Interviewer: The target is a Bet v I/Major latex protein domain-containing protein from Pentapetalae, possibly just one domain of it.

Target sequence: MAEETLIKWEGKASAELSTLTAQQVWPFLEDFCNLHKLLPDIDTCYQVDGILGQPGLIRYCASTTTSSSSGNEETIIKWAKEKLLMIDPIKRCLSYEVIDNNIGMKSYVAKFVVSPINDDDGKDGCKIEWSFVSDPIEGLRFEDFLSYIEASLQSMAKKMEDSSCPPIF

Starting minibinder sequence: QRDTSAEDLFEEARELYRELLEAGGKDSRSEKRSFARRFRRIKRAARESGNSTSSFFLFPIAKRLFSLFLSSSQ

Here is the predicted structure of the unmutated complex.
């Protein structure tokens, strides 16, 4: 029986940043092992293998939730290790895959592209596109996963614009 | 007792987002308080769901909706 009969999820989300250029935004994404600075729900991120800035780099990312409802403290940690597959600072794009996790992801490859909104010099800001190909995650519908990606990208974009901080090198 | 499924929470989050976009920031004070209550309910339900995978994906959606609501409330 051929494995190509399995359903794949393919999707894309985008966000426009009107106050930052593509040159200003790209360093946030290029800084692969600092994802926790972009996504509030990710509280831990660090390098576990490979060479910074090069394909084969692996990051560990984790989200910790602590609850004290009902008088008991409960800690839930969801984590993933993600391997950088491609990075091109000139085209301002990168791709990565999940290689291990406890979230329920079986296969997940993503690509980020940062582009100027117009052809001149990006004076009108930039756009981030986040695309993915994934095996279905048990217990979720495609639209639920896509909504998570969309919400995460919008949070990331807002964080970049609200920080007004110089790009991290 | 009533249980709120993860699918119901995701649908409510998407509906609330759609309503916020349609309002375009012109909501009355009463409508804004209603949105705030619905956002807080979604966040609480996501935290209390007991299904850690569904919570992981739902919680950022709820946070984004609340953040978007705050940006649009002028």
């Amino acid at each position: 029986m051929a494995e190509e009969t399995l359903i794949k999820w393919e999707g894309k989300a985008s966000a426009e940043l009107s106050t930052l250029t593509a040159q200003q935004v790209w360093p946030f994404l290029e800084d692969f092992c600092n994802l926790h600075k972009l996504l509030p729900d990710i509280d831990t991120c660090y390098q576990v293998d490979g060479i910074l800035g090069q394909p084969g780099l692996i990051r560990y990312c984790a989200s910790t939730t602590t609850s004290s409802s009902s008088g008991n403290e409960e800690t839930i940690i969801k984590w993933a290790k993600e391997k950088l597959l491609m990075i091109d600072p000139i085209k301002r794009c990168l791709s990565y895959e999940v290689i291990d996790n406890n979230i329920g992801m079986k296969s997940y490859v993503a690509k980020f592209v940062v582009s100027p909104i117009n052809d001149d010099d990006g004076k009108d800001g930039c756009k981030i596109e986040w695309s993915f190909v994934s095996d279905p995650i048990e217990g979720l519908r495609f639209e639920d996963f896509l909504s998570y990606i969309e919400a995460s990208l919008q949070s990331m974009a807002k964080k970049m614009e609200d920080s007004s901080c110089p790009p991290i090198f | 007792q009533r249980d709120t499924s993860a699918e119901d929470l995701f649908e409510e989050a998407r509906e609330l987002y759609r309503e916020l976009l349609e309002a375009g920031g012109k909501d009355s004070r009463s409508e804004k308080r209603s949105f705030a209550r619905r956002f807080r309910r979604i966040k609480r339900a996501a935290r209390e769901s007991g299904n850690s995978t569904s919570s992981f994906f739902l919680f950022p959606i709820a946070k984004r909706l609340f953040s978007l609501f705050l940006s649009s409330s002028q």

Designer: The structures are predictions, and every statement about binding is computed from their interfaces rather than measured.

Interviewer: The first candidate is Pro60Met, in the binder's third helix. What does the proline touch?

Designer: That is unclear, because the starting design has no reliable placement on the target. With methionine, predicted affinity increases greatly. Met60 lies against the target's Asp41 and Tyr148. Proline disrupts helices, so replacing it probably steadies this one while supplying a flexible hydrophobic side chain. This becomes the current lead.

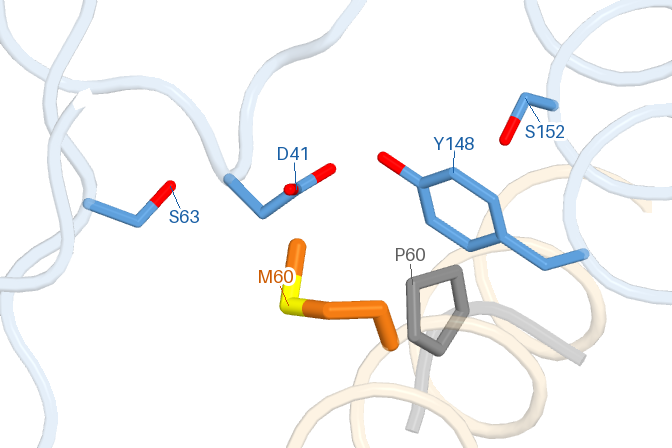
Pro60Met near target Asp41, Ser63, Tyr148 and Ser152, with the old side chain gray, the new one orange and target residues blue. Dashes in these pictures mark polar contacts in a single prediction; the text goes by what most predictions agree on, which may be fewer bonds.

Interviewer: What about Leu21Val, in the first helix?

Designer: Leu21 only grazes the target's Gln154. Predicted affinity decreases sharply, and the binder no longer docks convincingly. So light a contact hardly explains that, though valine's weaker preference for helices may contribute.

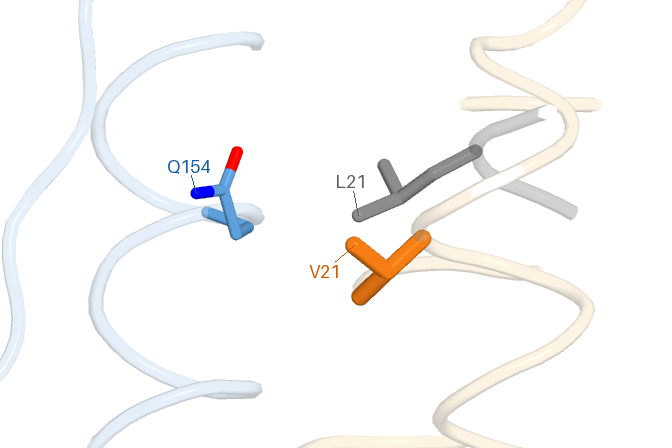
Leu21Val overlaid on the lead's pose, beside target Gln154.

Interviewer: And Arg64Glu, in the third helix?

Designer: Arg64 forms a salt bridge with the target's Asp41, hydrogen bonds to Tyr148 and Ser152, and touches Leu39. Reversing its charge brings a large decrease in predicted affinity. Glu64 finds a hydrogen bond to target Ser155 but sits close to Asp41, so repulsion likely replaces attraction.

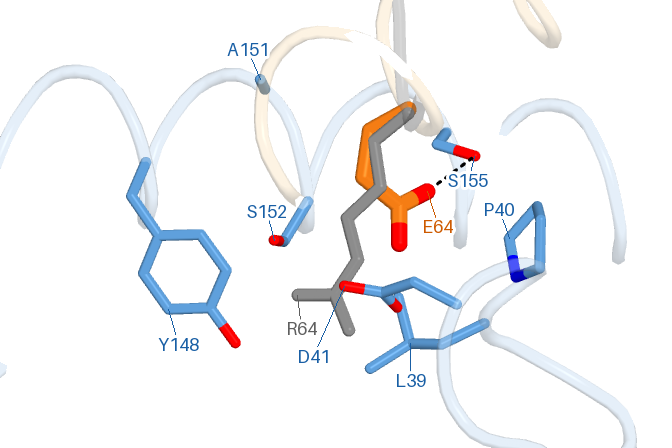
Arg64Glu among target Leu39, Pro40, Asp41, Tyr148, Ala151, Ser152 and Ser155.

Interviewer: How does Arg47Tyr/Leu68Glu fare?

Designer: Arg47, in the second helix, hydrogen bonds to the target's Ser68, while the binder's Leu68, in the third, rests against target Gln154 and Lys158. Predicted affinity decreases steeply. Tyr47 lies along target Thr66, Ser67 and Ser68, Glu68 meets Ser155, and the binder's Ser71 loses target Lys158 and Asp162. Giving up a hydrophobic side chain at 68 may hurt, but either substitution could be responsible.

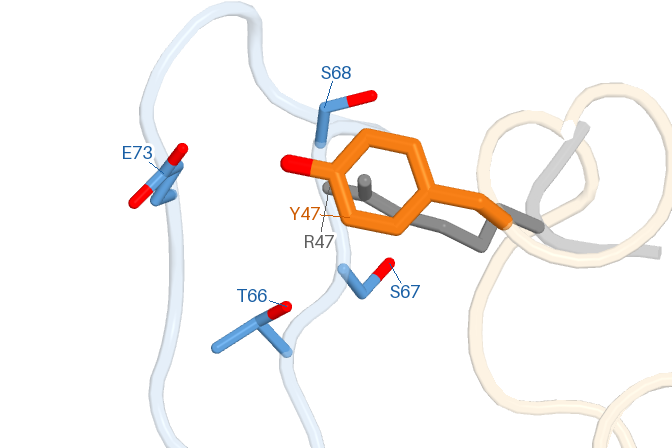
Arg47Tyr near target Thr66, Ser67, Ser68 and Glu73.

Interviewer: Take Ser54Met/Arg64Asn, both in the third helix.

Designer: Ser54 brushes the target's Gly139 and Leu140, and Arg64 holds its salt bridge to Asp41. Here predicted affinity decreases. Met54 makes only glancing contacts, while Asn64 hydrogen bonds to target Asp41, Ser152 and Ser155. Neutral hydrogen bonds may be a poor exchange for the charge pair, although the methionine could share the blame.

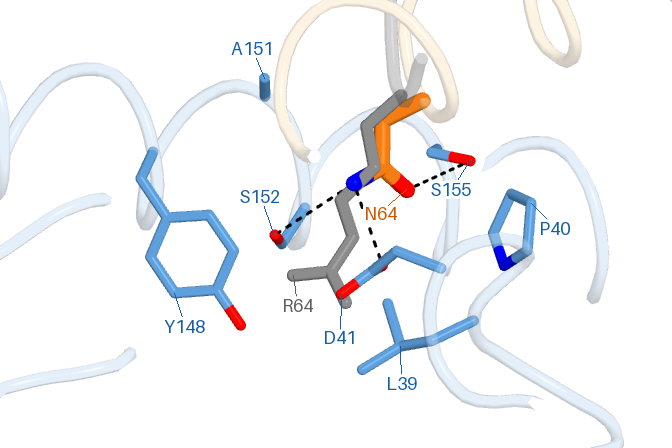
Arg64Asn among target Leu39, Pro40, Asp41, Tyr148, Ala151, Ser152 and Ser155.

Interviewer: What happens with Arg14Lys, in the first helix?

Designer: Arg14 makes a salt bridge with the target's Asp144 and hydrogen bonds to Ser147 and the backbone of Glu143, despite the like charge of Arg141 nearby. Predicted affinity decreases greatly, and the binding pose becomes uncertain. Lysine keeps the charge, so the site probably depends on arginine's broad guanidinium group reaching several partners at once.

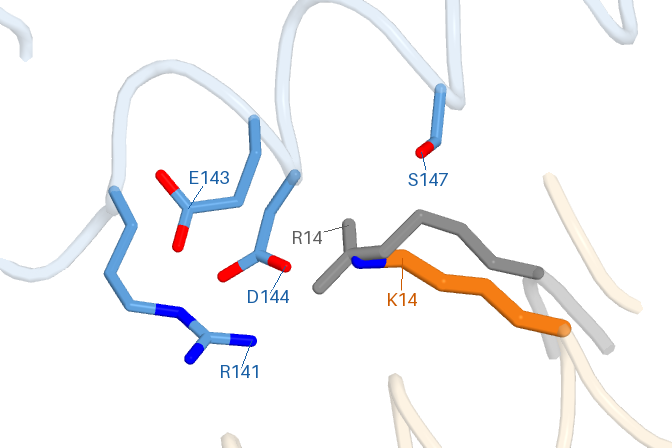
Arg14Lys with target Arg141, Glu143, Asp144 and Ser147.

Interviewer: And Arg14Leu/Ser71Lys?

Designer: Arg14 has those same partners, and Ser71, late in the third helix, touches the target's Lys158 and hydrogen bonds to Asp162. The decrease in predicted affinity is large, with no dependable pose. Leucine cannot make arginine's polar bonds, and Lys71 might be repelled by Lys158, but their effects cannot be separated.

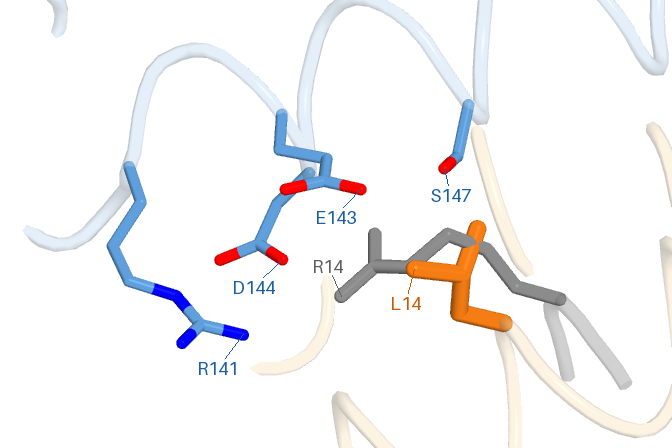
Arg14Leu overlaid on the lead's pose, with target Arg141, Glu143, Asp144 and Ser147.

Interviewer: What does Ser54Thr do?

Designer: It replaces the serine that skims the target's Gly139 and Leu140, and predicted affinity decreases. Thr54 hydrogen bonds to the Gly139 backbone, the binder's Thr53 bonds to the backbone of target Ile103, and Arg64 reaches target Ser155. These gains don't explain the decline; an added hydrogen bond is no guarantee of improvement.

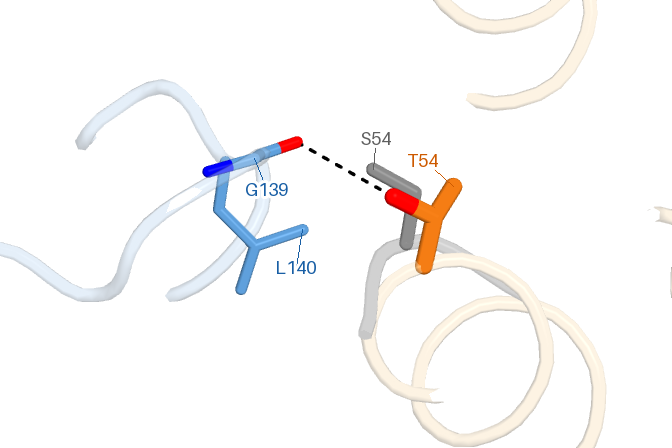
Ser54Thr beside target Gly139 and Leu140.

Interviewer: And Ser54Val?

Designer: From the same faint serine contacts, predicted affinity increases. Val54 settles against the target's Gly139 and Leu140. The binder's Arg47 gains a salt bridge to target Glu73, Ser52 hydrogen bonds to Lys78, and Thr53 to the Ile103 backbone, though binder Phe10 loses Leu140. Valine resembles threonine with a methyl in place of the hydroxyl, suggesting that this spot prefers a compact nonpolar group. This is now the current lead.

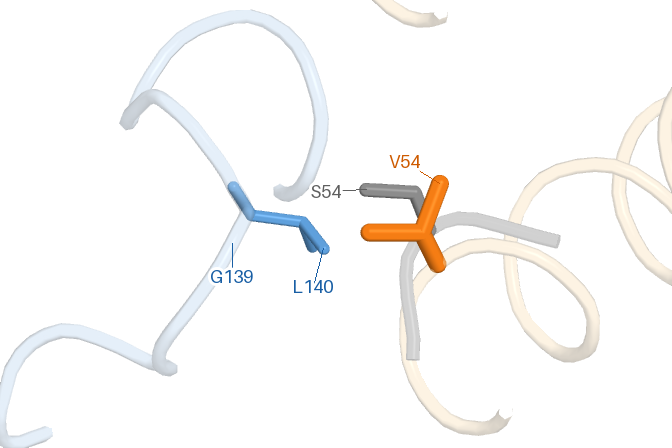
Ser54Val beside target Gly139 and Leu140.

Interviewer: How about Arg47Lys/Leu68Ile?

Designer: Besides pairing with the target's Glu73, Arg47 touches Thr66 and Ser67 and shares a backbone hydrogen bond with Ser68. The binder's Leu68 contacts target Gln154, Ser155 and Lys158. Together the substitutions increase predicted affinity, and both carry forward into the current lead.

Lys47 merely grazes Thr66, while Ile68 keeps Gln154 and Ser155. The binder's Phe56 now reaches target Ser63, and its Arg64 and Ser67 meet target Pro40, though Arg64 fits less closely against Asp41. The third helix may be seated better, but neither substitution can be credited alone.

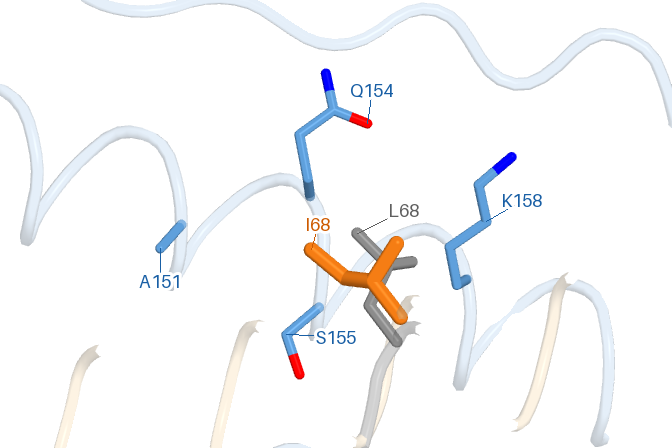
Leu68Ile near target Ala151, Gln154, Ser155 and Lys158.

Interviewer: What comes of Asn51Ala/Ile61Phe?

Designer: Asn51, in the loop before the third helix, lightly touches the target's Glu138 and Gly139. Ile61, within that helix, sits against Ser147 and Tyr148. Predicted affinity decreases markedly. Ala51 contacts target Ile76 and Lys78, and Phe61 adds Ala151, but the binder's Arg14 loses its hold on target Glu143 and Ser147. The bulky ring may crowd Arg14 away, although the loop substitution could also shift the pose.

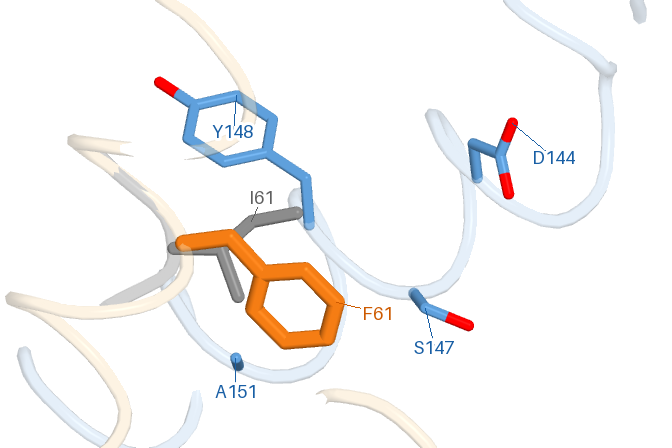
Ile61Phe near target Asp144, Ser147, Tyr148 and Ala151.

Interviewer: Consider Lys47Glu/Ser67Pro.

Designer: Lys47 has its faint contact with the target's Thr66, and the binder's Ser67, in the third helix, rests on target Pro40. A large decrease in predicted affinity follows, and no convincing complex emerges. Proline probably distorts the main binding helix, and glutamate might be repelled by target Glu73. Either could do the damage.

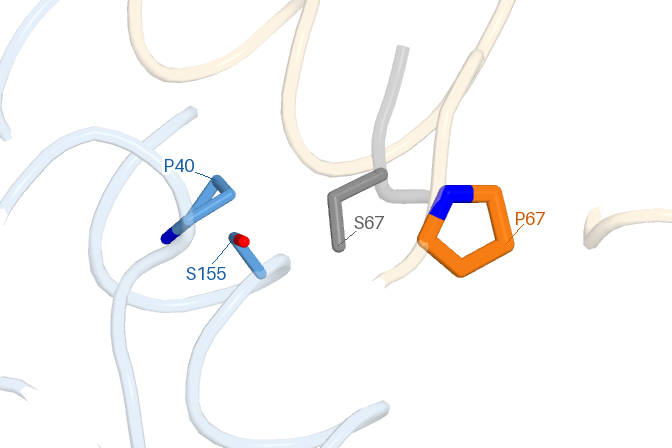
Ser67Pro overlaid on the lead's pose, near target Pro40 and Ser155.

Interviewer: And Glu48Ala, in the second helix?

Designer: Glu48 has no consistent partner on the target. Predicted affinity decreases greatly, and the binder's placement becomes unreliable. The contacts offer no explanation. The glutamate might support the binder's own fold, but that is conjecture.

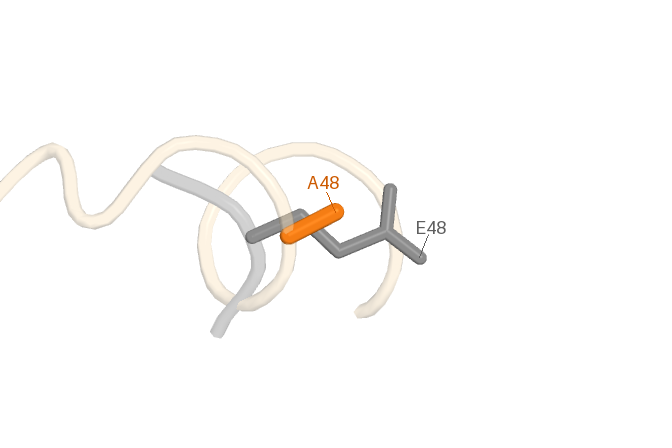
Glu48Ala overlaid on the lead's pose, with no target residue close enough to draw.

Interviewer: What does Arg14Lys do in the current lead?

Designer: Arg14 still engages the target's Glu143, Asp144 and Ser147. Once more, predicted affinity decreases sharply. This time there is a pose to inspect: Lys14 forms a salt bridge with Glu143 and touches Ser147, but lacks the Asp144 pairing and arginine's hydrogen bonds, and remains near target Arg141. Positive charge alone appears insufficient.

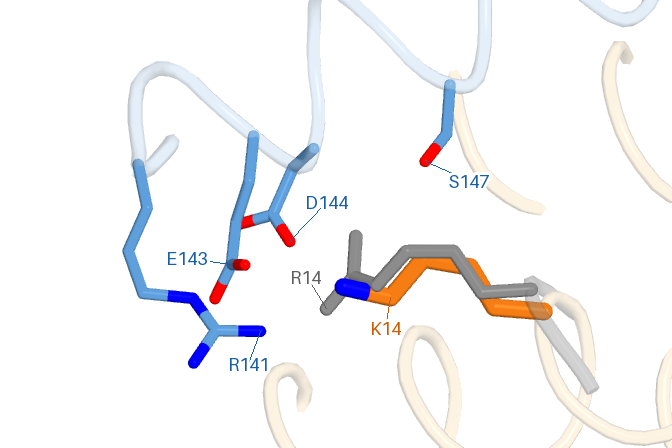
Arg14Lys with target Arg141, Glu143, Asp144 and Ser147.

Interviewer: How does Leu21Arg fare?

Designer: Leu21 now lies against the target's Gln154. With arginine, predicted affinity decreases, and the new side chain finds no lasting contact. Since valine also fares poorly, leucine's particular nonpolar shape may matter, for reaching the target or for supporting the binder's helices.

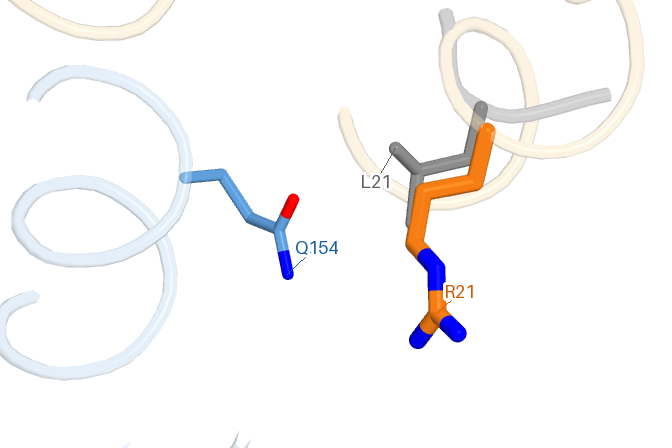
Leu21Arg beside target Gln154.

Interviewer: And Ser49Arg, in the loop after the second helix?

Designer: Ser49 makes no regular contact with the target. Predicted affinity is essentially unchanged. Arg49 just brushes target Ser69, and the binder's Lys47 engages target Thr66, Ser67 and Ser68. Meanwhile binder Ser52, Phe56 and Arg64 lose target Lys78, Ser63 and Pro40, respectively. The gains and losses may cancel, and the current lead stays.

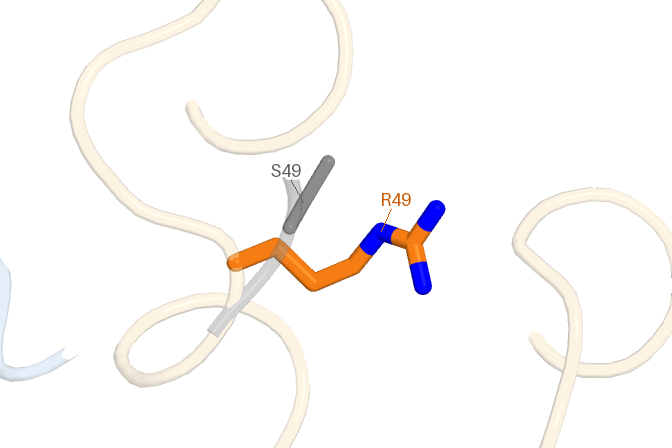
Ser49Arg, with no target residue close enough to draw.

Interviewer: What about Phe56Leu, in the third helix?

Designer: Phe56 nestles against the target's Ser63, Lys78 and Ile103. The substitution decreases predicted affinity. Leu56 keeps Lys78 and Ile103 but misses Ser63. The binder also loses the hydrogen bonds from Ser52 and Thr53, and the salt bridge between its Glu11 and target Arg141. A smaller side chain probably fills this space less well, loosening the fit elsewhere.

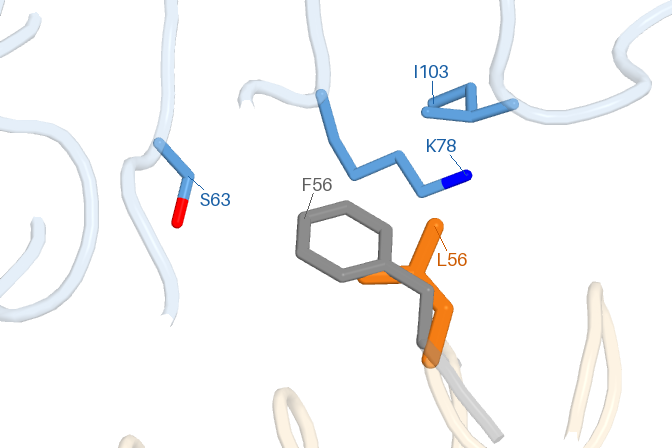
Phe56Leu with target Ser63, Lys78 and Ile103.

Interviewer: And Gly50Ala/Phe56Trp?

Designer: Gly50, in the loop, has no stable target contact, and Phe56 has the partners just described. Predicted affinity stays about level, so neither substitution is kept. Ala50 likewise finds no partner, while Trp56 retains target Lys78 and Ile103 and trades Ser63 for Tyr148. The binder's Met60 and Arg64 gain contact with target Asp41, and Arg64 hydrogen bonds to Tyr148, but Arg64 and binder Ser67 leave target Pro40. Since leucine also misses Ser63, aromatic bulk may matter more than that contact, though tryptophan is not seen alone.

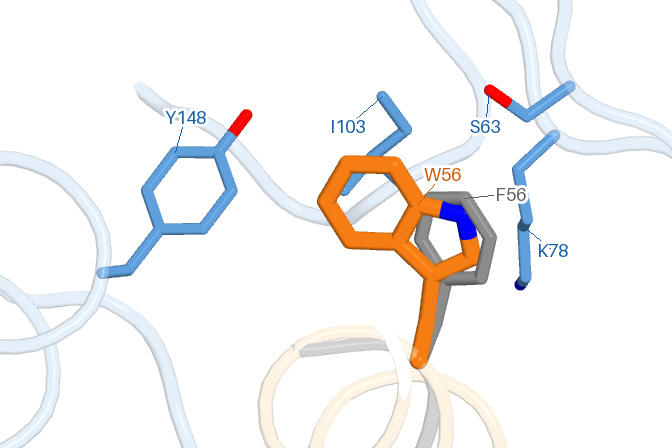
Phe56Trp with target Ser63, Lys78, Ile103 and Tyr148.

Interviewer: Which design comes out best overall?

Designer: The one carrying Arg47Lys/Ser54Val/Pro60Met/Leu68Ile. Its predicted affinity is far above that of the start, and its interface is modelled with confidence.

Final sequence: QRDTSAEDLFEEARELYRELLEAGGKDSRSEKRSFARRFRRIKRAAKESGNSTVSFFLFMIAKRLFSIFLSSSQ

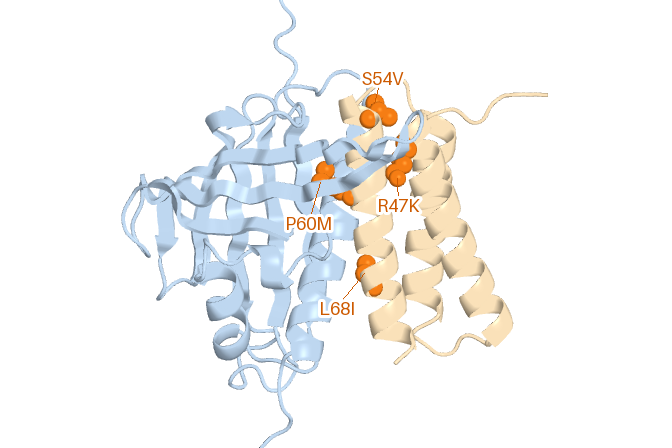
The final complex, with the target pale blue, the binder pale orange and side chains that differ from the start as orange spheres.

Interviewer: What does this target want from a binder?

Designer: The predictions favor an unbroken third helix with a hydrophobic face. On the binder, that means compact, nonpolar valine at 54 against target Gly139, an aromatic at 56 against Lys78 and Ile103, and Met60 and Ile61 against Tyr148. Binder Phe57, never varied, sits among target Ile103, Met105, Ile137, Leu140, Phe145 and Tyr148. Nonpolar side chains also appear to suit binder positions 21 and 68, near target Gln154.

Arginines seem to provide the polar anchors: binder Arg14 with target Glu143, Asp144 and Ser147, and binder Arg64 with target Asp41 and Ser152. Around them, binder Glu11 pairs with target Arg141, while Ser52, Thr53 and Ser71 hydrogen bond to target Lys78, Ile103 and Asp162, respectively.

The predictions argue against proline within the third helix, negative charge at 64, lysine at 14, threonine at 54, leucine at 56, and valine or arginine at 21. Extra bulk at 61 is suspect, though seen only alongside another substitution. They also favor keeping the binder's Glu48, even though it has no steady contact with the target.